Scientist: The target is the pectin degradation protein kdgF from Armatimonadota: MDATLFRWNEVAEDNPIPLLTRRTVKGERMMAARVRLEPGCVVAEHRHESEQIAVVLSGHVRWGLGEKGTPGFRYQEMRGGEVMVLPSNFPHSLEVYEAAEIIDFLTPIGPMGVDSQKS

The starting binder is a nanobody, with each chain numbered sequentially: QVQLQESGGGLVQAGGSLRLSCAASGRTSYISLYAWFRQTPGKEREFVAAILLKNNKPLYADSVKGRLTISRGNAKNTVSLQMNVLKPDDTAVYYCAALVRDEDDAFHYWGQGTQVTVSS

In silico complex, binder last:
Amino acid sequence: MDATLFRWNEVAEDNPIPLLTRRTVKGERMMAARVRLEPGCVVAEHRHESEQIAVVLSGHVRWGLGEKGTPGFRYQEMRGGEVMVLPSNFPHSLEVYEAAEIIDFLTPIGPMGVDSQKS
Amino acid sequence: QVQLQESGGGLVQAGGSLRLSCAASGRTSYISLYAWFRQTPGKEREFVAAILLKNNKPLYADSVKGRLTISRGNAKNTVSLQMNVLKPDDTAVYYCAALVRDEDDAFHYWGQGTQVTVSS
């Protein structure tokens, strides 16, 4: 596989849930997803095999961290310039307070929480 | 457990107006927002507008500000999109969406879409 240039504005968008648009770039072992989220967007509690690093470029969001109803559960707010590491199979959720842009890195390549939301 | 049905699409000449409506049925008590999206063939679905039910706050894509207005409909569990000064670029299938929150769960629903065609 050769090195390949992607430009974000040329990567196709999808809308897996209301108020969230996503552009995804996939390598062999890892992927980057740039998501734009509007206020009121909710990604309900989920978990996935991939470790995730979420880089908040701008906005204001609140993570739910851990399994709700357990002693280890907590909320964590994030704003632009902050980074969250979500271990493999760690339960998490997200609620958007101010319009946000986030780049999520996942390894290995796999479904994101937005791909498993109830409908 | 929520079904969304759009209506009001059709053919209109440029400069004209249409009013789209979306009716929600089923377990509607916990709908927290409605949204409109649109999609043209060969392109990805585009956010148009949303309304938060807590405070009726509207949100708009920059491309539609001043021409399109989202509001709660007169009938229970409905949302409308008033579309004014329509342009050929507004031609698309328009989808209604809803977010339902129930304690720790969130559910995301889409309608089947309604075609809007704006002729020059």

Colleague: All structures and outcomes here are computed by comparing predicted interfaces, not measured.

Scientist: Do the binder swaps L59M and D105Q reduce predicted binding?

Colleague: Yes, they reduce it. In the starting design, L59 in CDR2 grazes the target's P39, while D105 in CDR3 forms a salt bridge with its K118. Glutamine lacks the charge for that pairing, a plausible cost, but this candidate has no reliable pose to inspect.

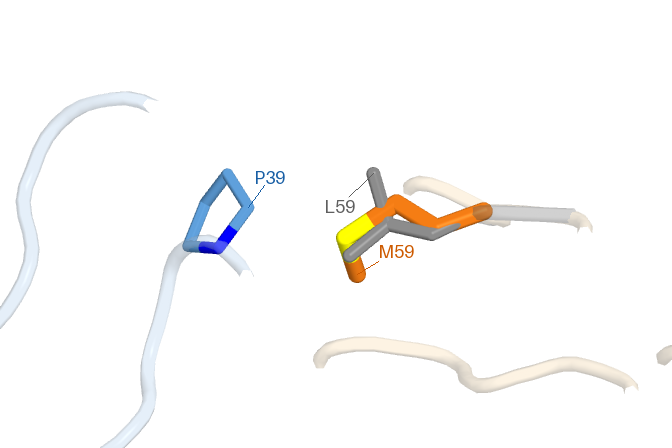
L59M near target P39, overlaid on the earlier pose, with the old side chain gray, the new one orange and target residues blue. The close-ups each come from a single predicted structure, whose polar contacts are dashed; the text counts only contacts that most of the models share.

Scientist: Should L59M with Y109N count as a downgrade from the incumbent, our best design so far?

Colleague: Yes, a predicted downgrade. The binder's Y109 rests against the target's S119, and asparagine offers much less packing surface. The new contacts are uncertain, and since both candidates contain L59M, methionine could also be responsible.

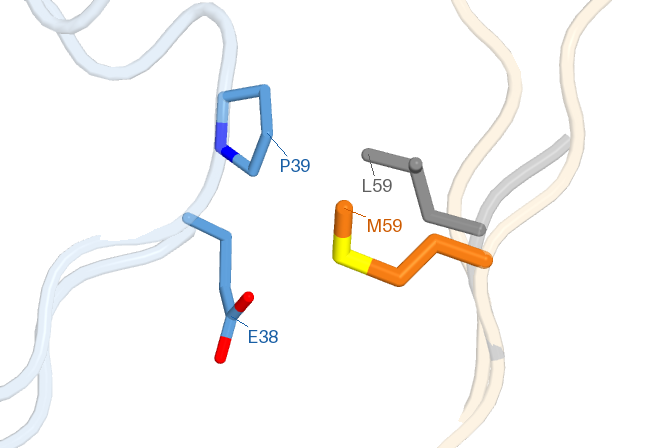
L59M with target E38 and P39.

Scientist: Might L59F, L99W and H108E be expected to bind more poorly?

Colleague: Yes, poorer binding is expected. The binder's H108 contacts the target's I17, P18 and Q117 and hydrogen-bonds to the backbone of its V42, a residue that binder L99 also touches. A negative charge and a bulky tryptophan may suit this largely nonpolar patch badly, though no dependable pose confirms it.

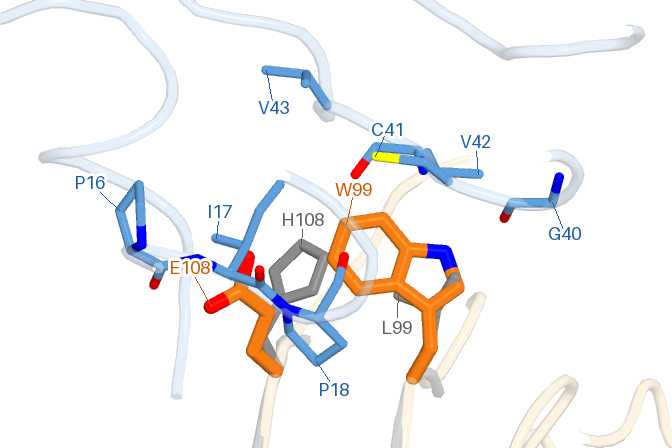
H108E and L99W overlaid on the earlier pose, near target I17, P18 and V42.

Scientist: Do L33W, A35L and R101K bring a predicted gain in affinity?

Colleague: No, computed affinity falls. In CDR1, L33 lies against the target's L19 and A35 has no stable contact, so enlarging both may crowd the interface. Lysine keeps the charge that pairs R101 with the target's E95, but has a shorter reach. Where these side chains settle is unclear.

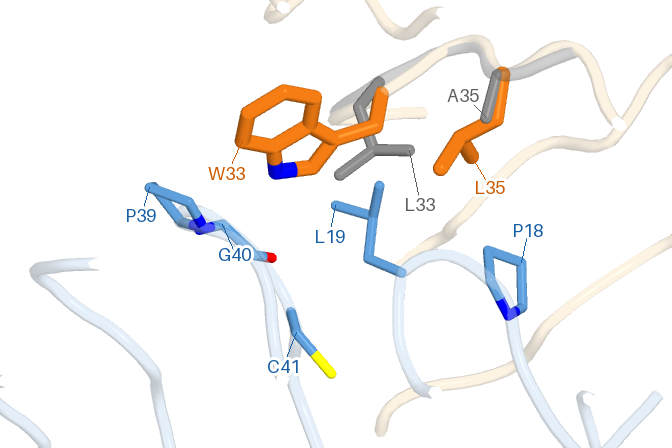
L33W and A35L overlaid on the earlier pose, near target P18, L19 and P39.

Scientist: Suppose someone swaps in L33T, L59W and F107D. Is that an upgrade?

Colleague: No, a modelled downgrade, with no trustworthy placement. Threonine offers the target's L19 less nonpolar surface, and tryptophan adds bulk near its P39. Aspartate could in principle attract the target's K118, but it removes the ring that lies against that residue.

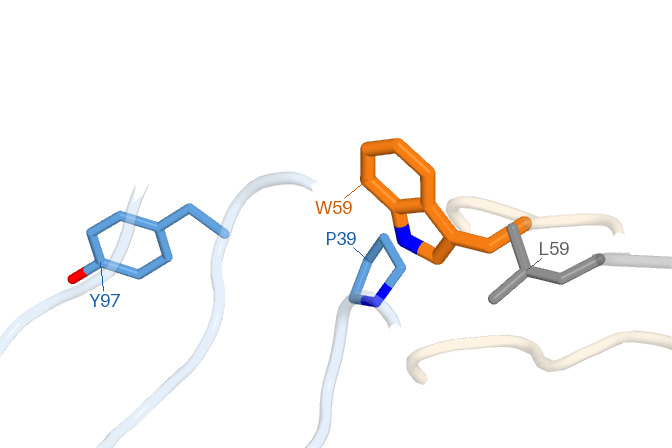
L59W with target P39 and Y97.

Scientist: Do R101K and D104N weaken predicted binding?

Colleague: Yes, they weaken it. Both alter CDR3 salt bridges, from R101 to the target's E95 and from D104 to its K68. Asparagine is neutral and lysine lacks arginine's broad hydrogen-bonding head, so these conservative-looking swaps may loosen both pairs. The resulting geometry is unresolved.

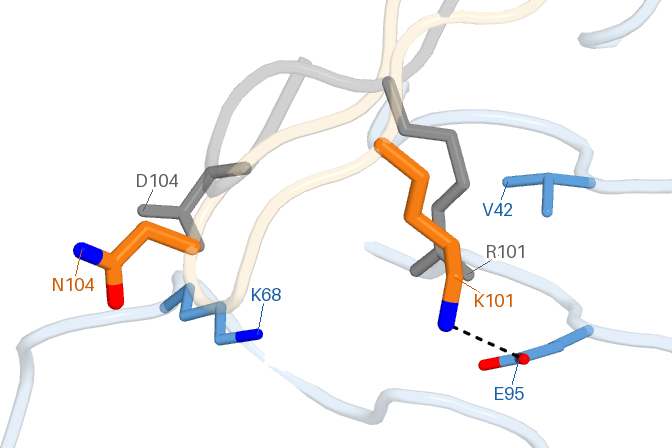
R101K and D104N with target V42, K68 and E95.

Scientist: Is the candidate with L33Y, A106T and Y109F a step down from the incumbent?

Colleague: Yes, a step down in the prediction. The binder's small A106 fits against the target's V42 and A44, where branched threonine may lack room. Without a credible pose, I can't separate that from the added bulk at binder position 33 or the lost hydroxyl at 109.

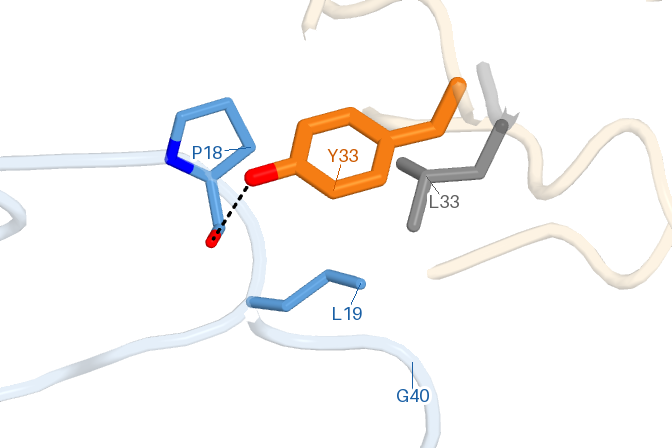
L33Y with target P18, L19 and G40.

Scientist: Would you expect weaker binding from L52A, A97L and F107L?

Colleague: Yes, weaker binding is expected. The binder's A97 sits against the target's P18, so leucine may be too large there. The other swaps trim side chains that brush the target's P39 and G40 or lean on its K118. No clear arrangement emerges to show which matters.

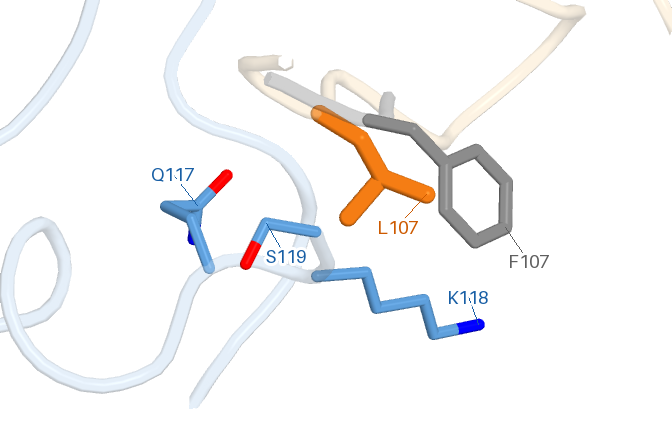
F107L overlaid on the earlier pose, near target Q117, K118 and S119.

Scientist: Are R101L and F107E predicted to raise affinity?

Colleague: No, they are predicted to lower it. Leucine cannot reproduce R101's salt bridge to the target's E95, and glutamate replaces the ring beside its K118. Either loss could matter, and the pose is uncertain. The starting design remains the incumbent.

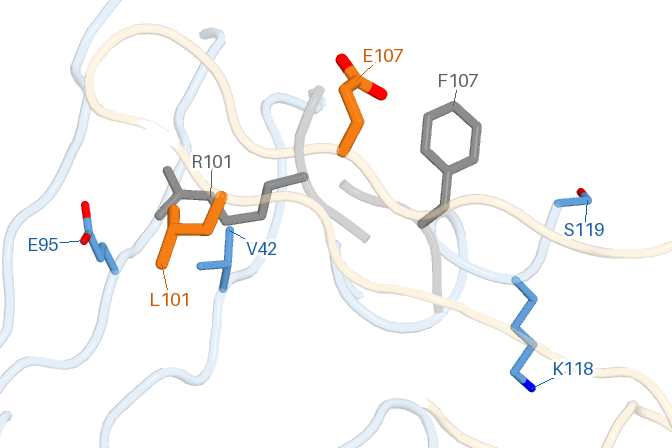
R101L and F107E with target V42, E95, K118 and S119.

Scientist: Suppose we put in S29F, K57R and H108Y. Would that be an upgrade?

Colleague: Yes, a large predicted upgrade, and all three carry forward. Y108 keeps histidine's contacts with the target's I17, P18 and Q117 and the hydrogen bond to its V42 backbone. It adds packing against V42, although the backbone bond to target K118 goes. Neither F29 nor R57 contacts the target steadily, so tyrosine is the likeliest contributor, though it isn't isolated.

The pose also shifts. The binder's L33 and A35 now meet the target's P18, and framework F37 moves from the target's N15 to its P16. Binder F47 leaves target L19, and binder D104 loses its salt bridge to target K68.

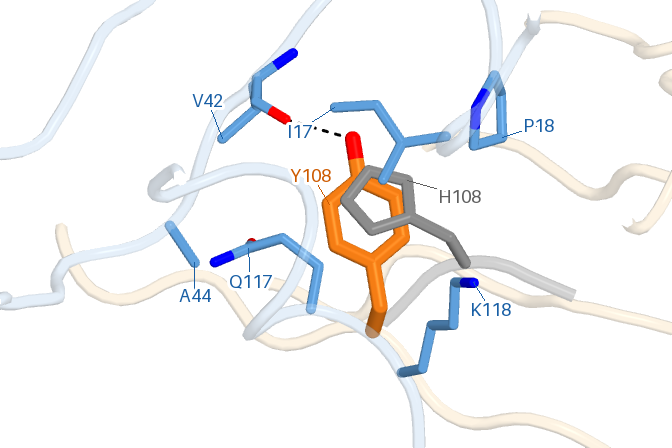
H108Y with target I17, P18, V42, Q117 and K118.

Scientist: Do A106I and Y108I reduce modelled binding?

Colleague: Yes, sharply. Isoleucine at 108 has neither a ring to spread across the target's I17 and P18 nor a hydroxyl for its V42 backbone. At 106, it adds bulk where alanine only skims the target's V42 and A44. Both may disrupt the fit, but the candidate can't be placed reliably.

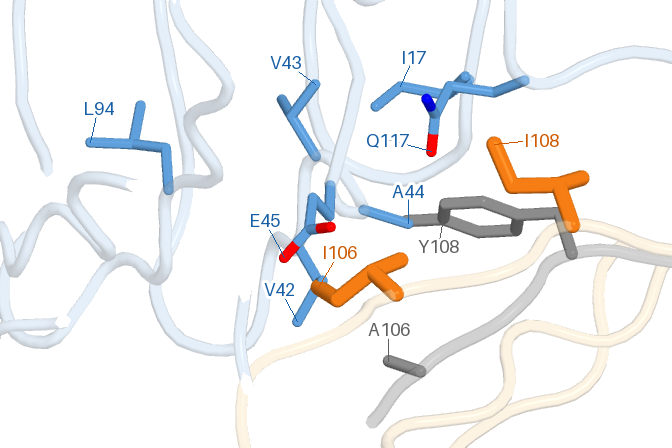
Y108I and A106I overlaid on the earlier pose, near target I17, V42, A44 and Q117.

Scientist: Should we consider L33R, A35S and Y108S a downgrade?

Colleague: Yes, a severe predicted downgrade. All three original side chains touch the target's P18. Charged arginine and small, polar serines probably strip away the nonpolar surface around that proline, although their own contacts are undetermined.

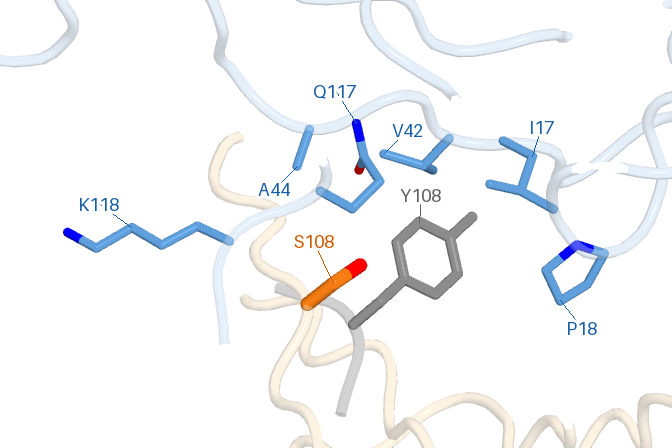
Y108S with target I17, P18, V42 and Q117.

Scientist: Might L99F with A106I be expected to bind less well?

Colleague: Yes, much poorer binding is expected. Both swaps enlarge binder side chains beside the target's V42, which L99 presses against and A106 lightly touches. Crowding is a reasonable inference, with no firm pose to check. Keeping Y108 is evidently not enough.

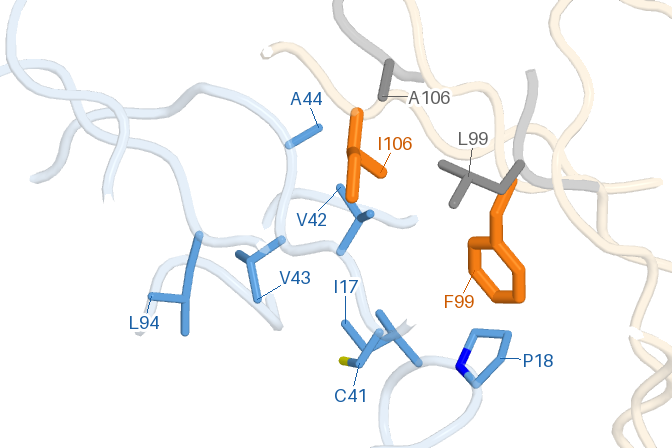
A106I and L99F overlaid on the earlier pose, near target V42, V43 and A44.

Scientist: Do L59V and F107E give a computed gain in affinity?

Colleague: Yes, predicted affinity improves, and this becomes the incumbent. Valine touches the target's L19 more lightly than L59 does, while the binder's L52 gains packing there, perhaps because it has more room. F107 has no persistent contact by now, and E107 just reaches the target's A44. F107E also appears in the losing candidate with R101L, so accompanying residues seem to matter.

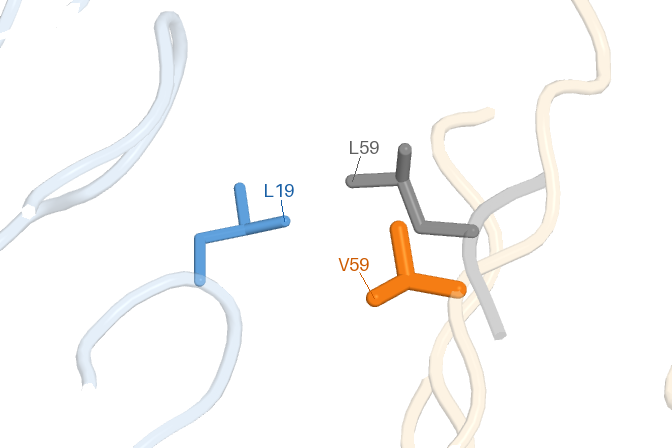
L59V with target L19.

Scientist: Suppose someone reverts two positions with F29S and V59L. Is that an upgrade?

Colleague: No, a predicted downgrade. Leucine restores fuller packing against the target's L19, binder R57 gains a salt bridge to target E38, and binder R101 gains packing with target V42 and E95. Binder position 29 has no steady contact either way. The contacts don't explain this loss.

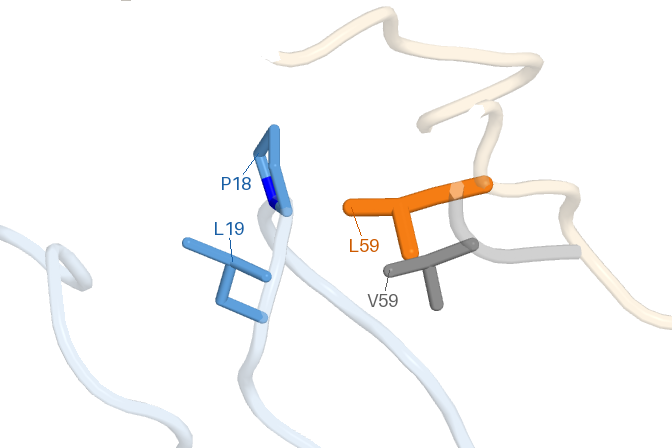
V59L with target P18 and L19.

Scientist: Do L99Y and Y108F lower predicted binding?

Colleague: Yes, greatly. Phenylalanine keeps Y108's ring but lacks the hydroxyl that bonds to the target's V42 backbone. Tyrosine at 99 puts a larger side chain against that same valine. A lost bond, crowding or both could be responsible, and the pose is too uncertain to decide.

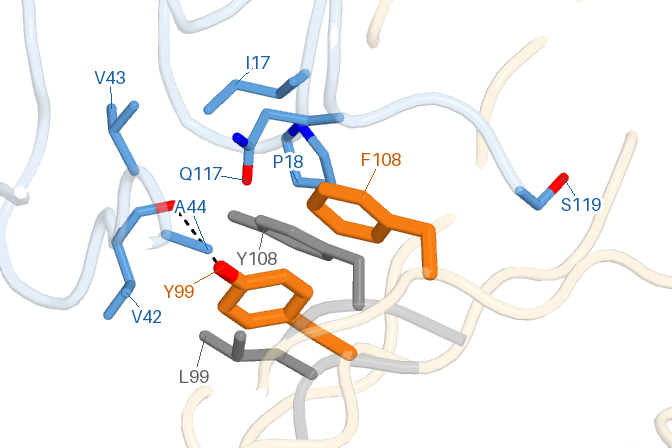
Y108F and L99Y with target I17, P18, V42 and Q117.

Scientist: Are L99V, D104N and D105E a downgrade from the incumbent?

Colleague: Yes, a modelled downgrade. The pose shifts, though V99 still meets the target's V42 and N104 makes a backbone hydrogen bond to its K68. In the incumbent, D105 forms a salt bridge with that lysine, whereas E105 only grazes it and the target's E95. The longer side chain may misplace the charge.

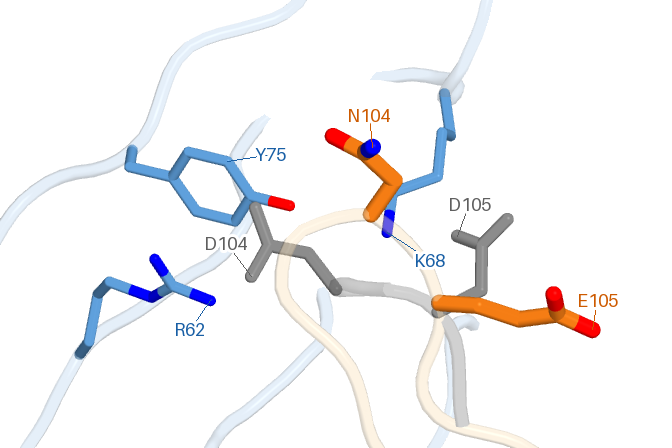
D104N and D105E with target R62, K68 and Y75.

Scientist: Might N55E, N56D and P58T be expected to bind more poorly?

Colleague: No, better binding is expected, and all three join the incumbent. None of these CDR2 positions contacts the target consistently, before or after. However, neighboring R57 gains a hydrogen bond to the backbone of the target's P39. Replacing the rigid proline or adding negative charges may reposition the loop, an indirect effect that can't be assigned to one swap.

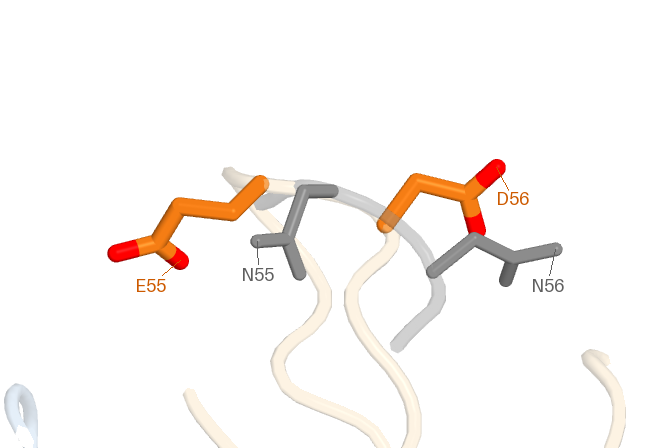
N55E and N56D, with no target residue close enough to draw.

Scientist: Are D104Y and Y108F predicted to increase affinity?

Colleague: No, computed affinity drops steeply. The binder's D104 lies against the target's K68 and bonds to it through the backbone, an arrangement that bulky, neutral tyrosine may disturb. Y108F again removes the hydroxyl that reaches the target's V42. That recurrence is suggestive, but Y108F never appears alone, and neither candidate containing it has a reliable pose.

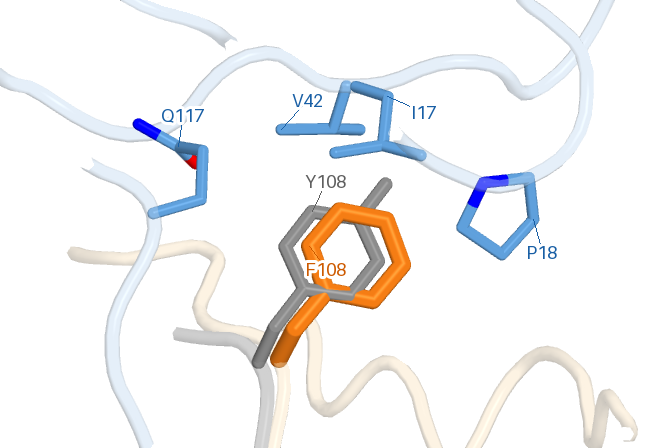
Y108F with target I17, P18, V42 and Q117.

Scientist: Which design is best overall?

Colleague: The one carrying S29F, N55E, N56D, K57R, P58T, L59V, F107E and H108Y. It has a confidently modelled interface and is predicted to bind far better than the start: QVQLQESGGGLVQAGGSLRLSCAASGRTFYISLYAWFRQTPGKEREFVAAILLKEDRTVYADSVKGRLTISRGNAKNTVSLQMNVLKPDDTAVYYCAALVRDEDDAEYYWGQGTQVTVSS

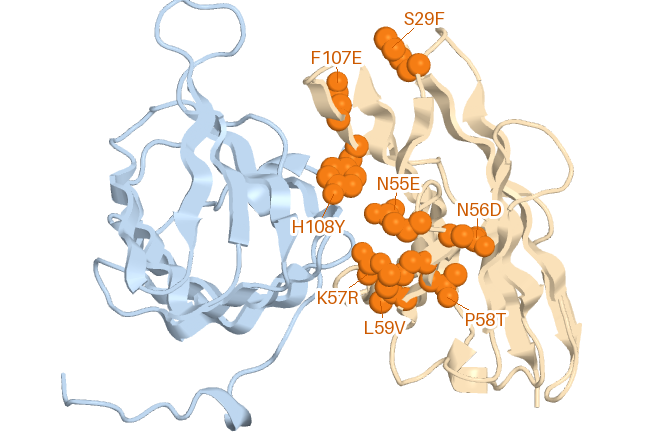
The final complex, with the target pale blue, the binder pale orange and side chains that differ from the start as orange spheres.

Scientist: What does this target want from a binder?

Colleague: The predictions favor close nonpolar packing around the target's I17, P18, L19 and V42. Tyrosine at binder position 108 appears central, combining a broad ring with a hydrogen bond to the target's backbone. The binder's L33, A35, F37 and F47 surround target P18, its L33, L52 and V59 meet target L19, and its L99 covers target V42.

Around that core, they favor binder R101 paired with target E95, binder D104 beside target K68, and binder R57 bonded to the backbone of target P39. Framework W110 holds the target's Q117 through S119.

They disfavor candidates with aromatics at binder position 99, larger residues at 35, 97 or 106, or replacements for L33, R101, D104, D105 or Y108. Because every candidate combines swaps, these preferences are inferred, but they point toward keeping the tyrosine, keeping its neighbors compact and preserving the charged residues of CDR3.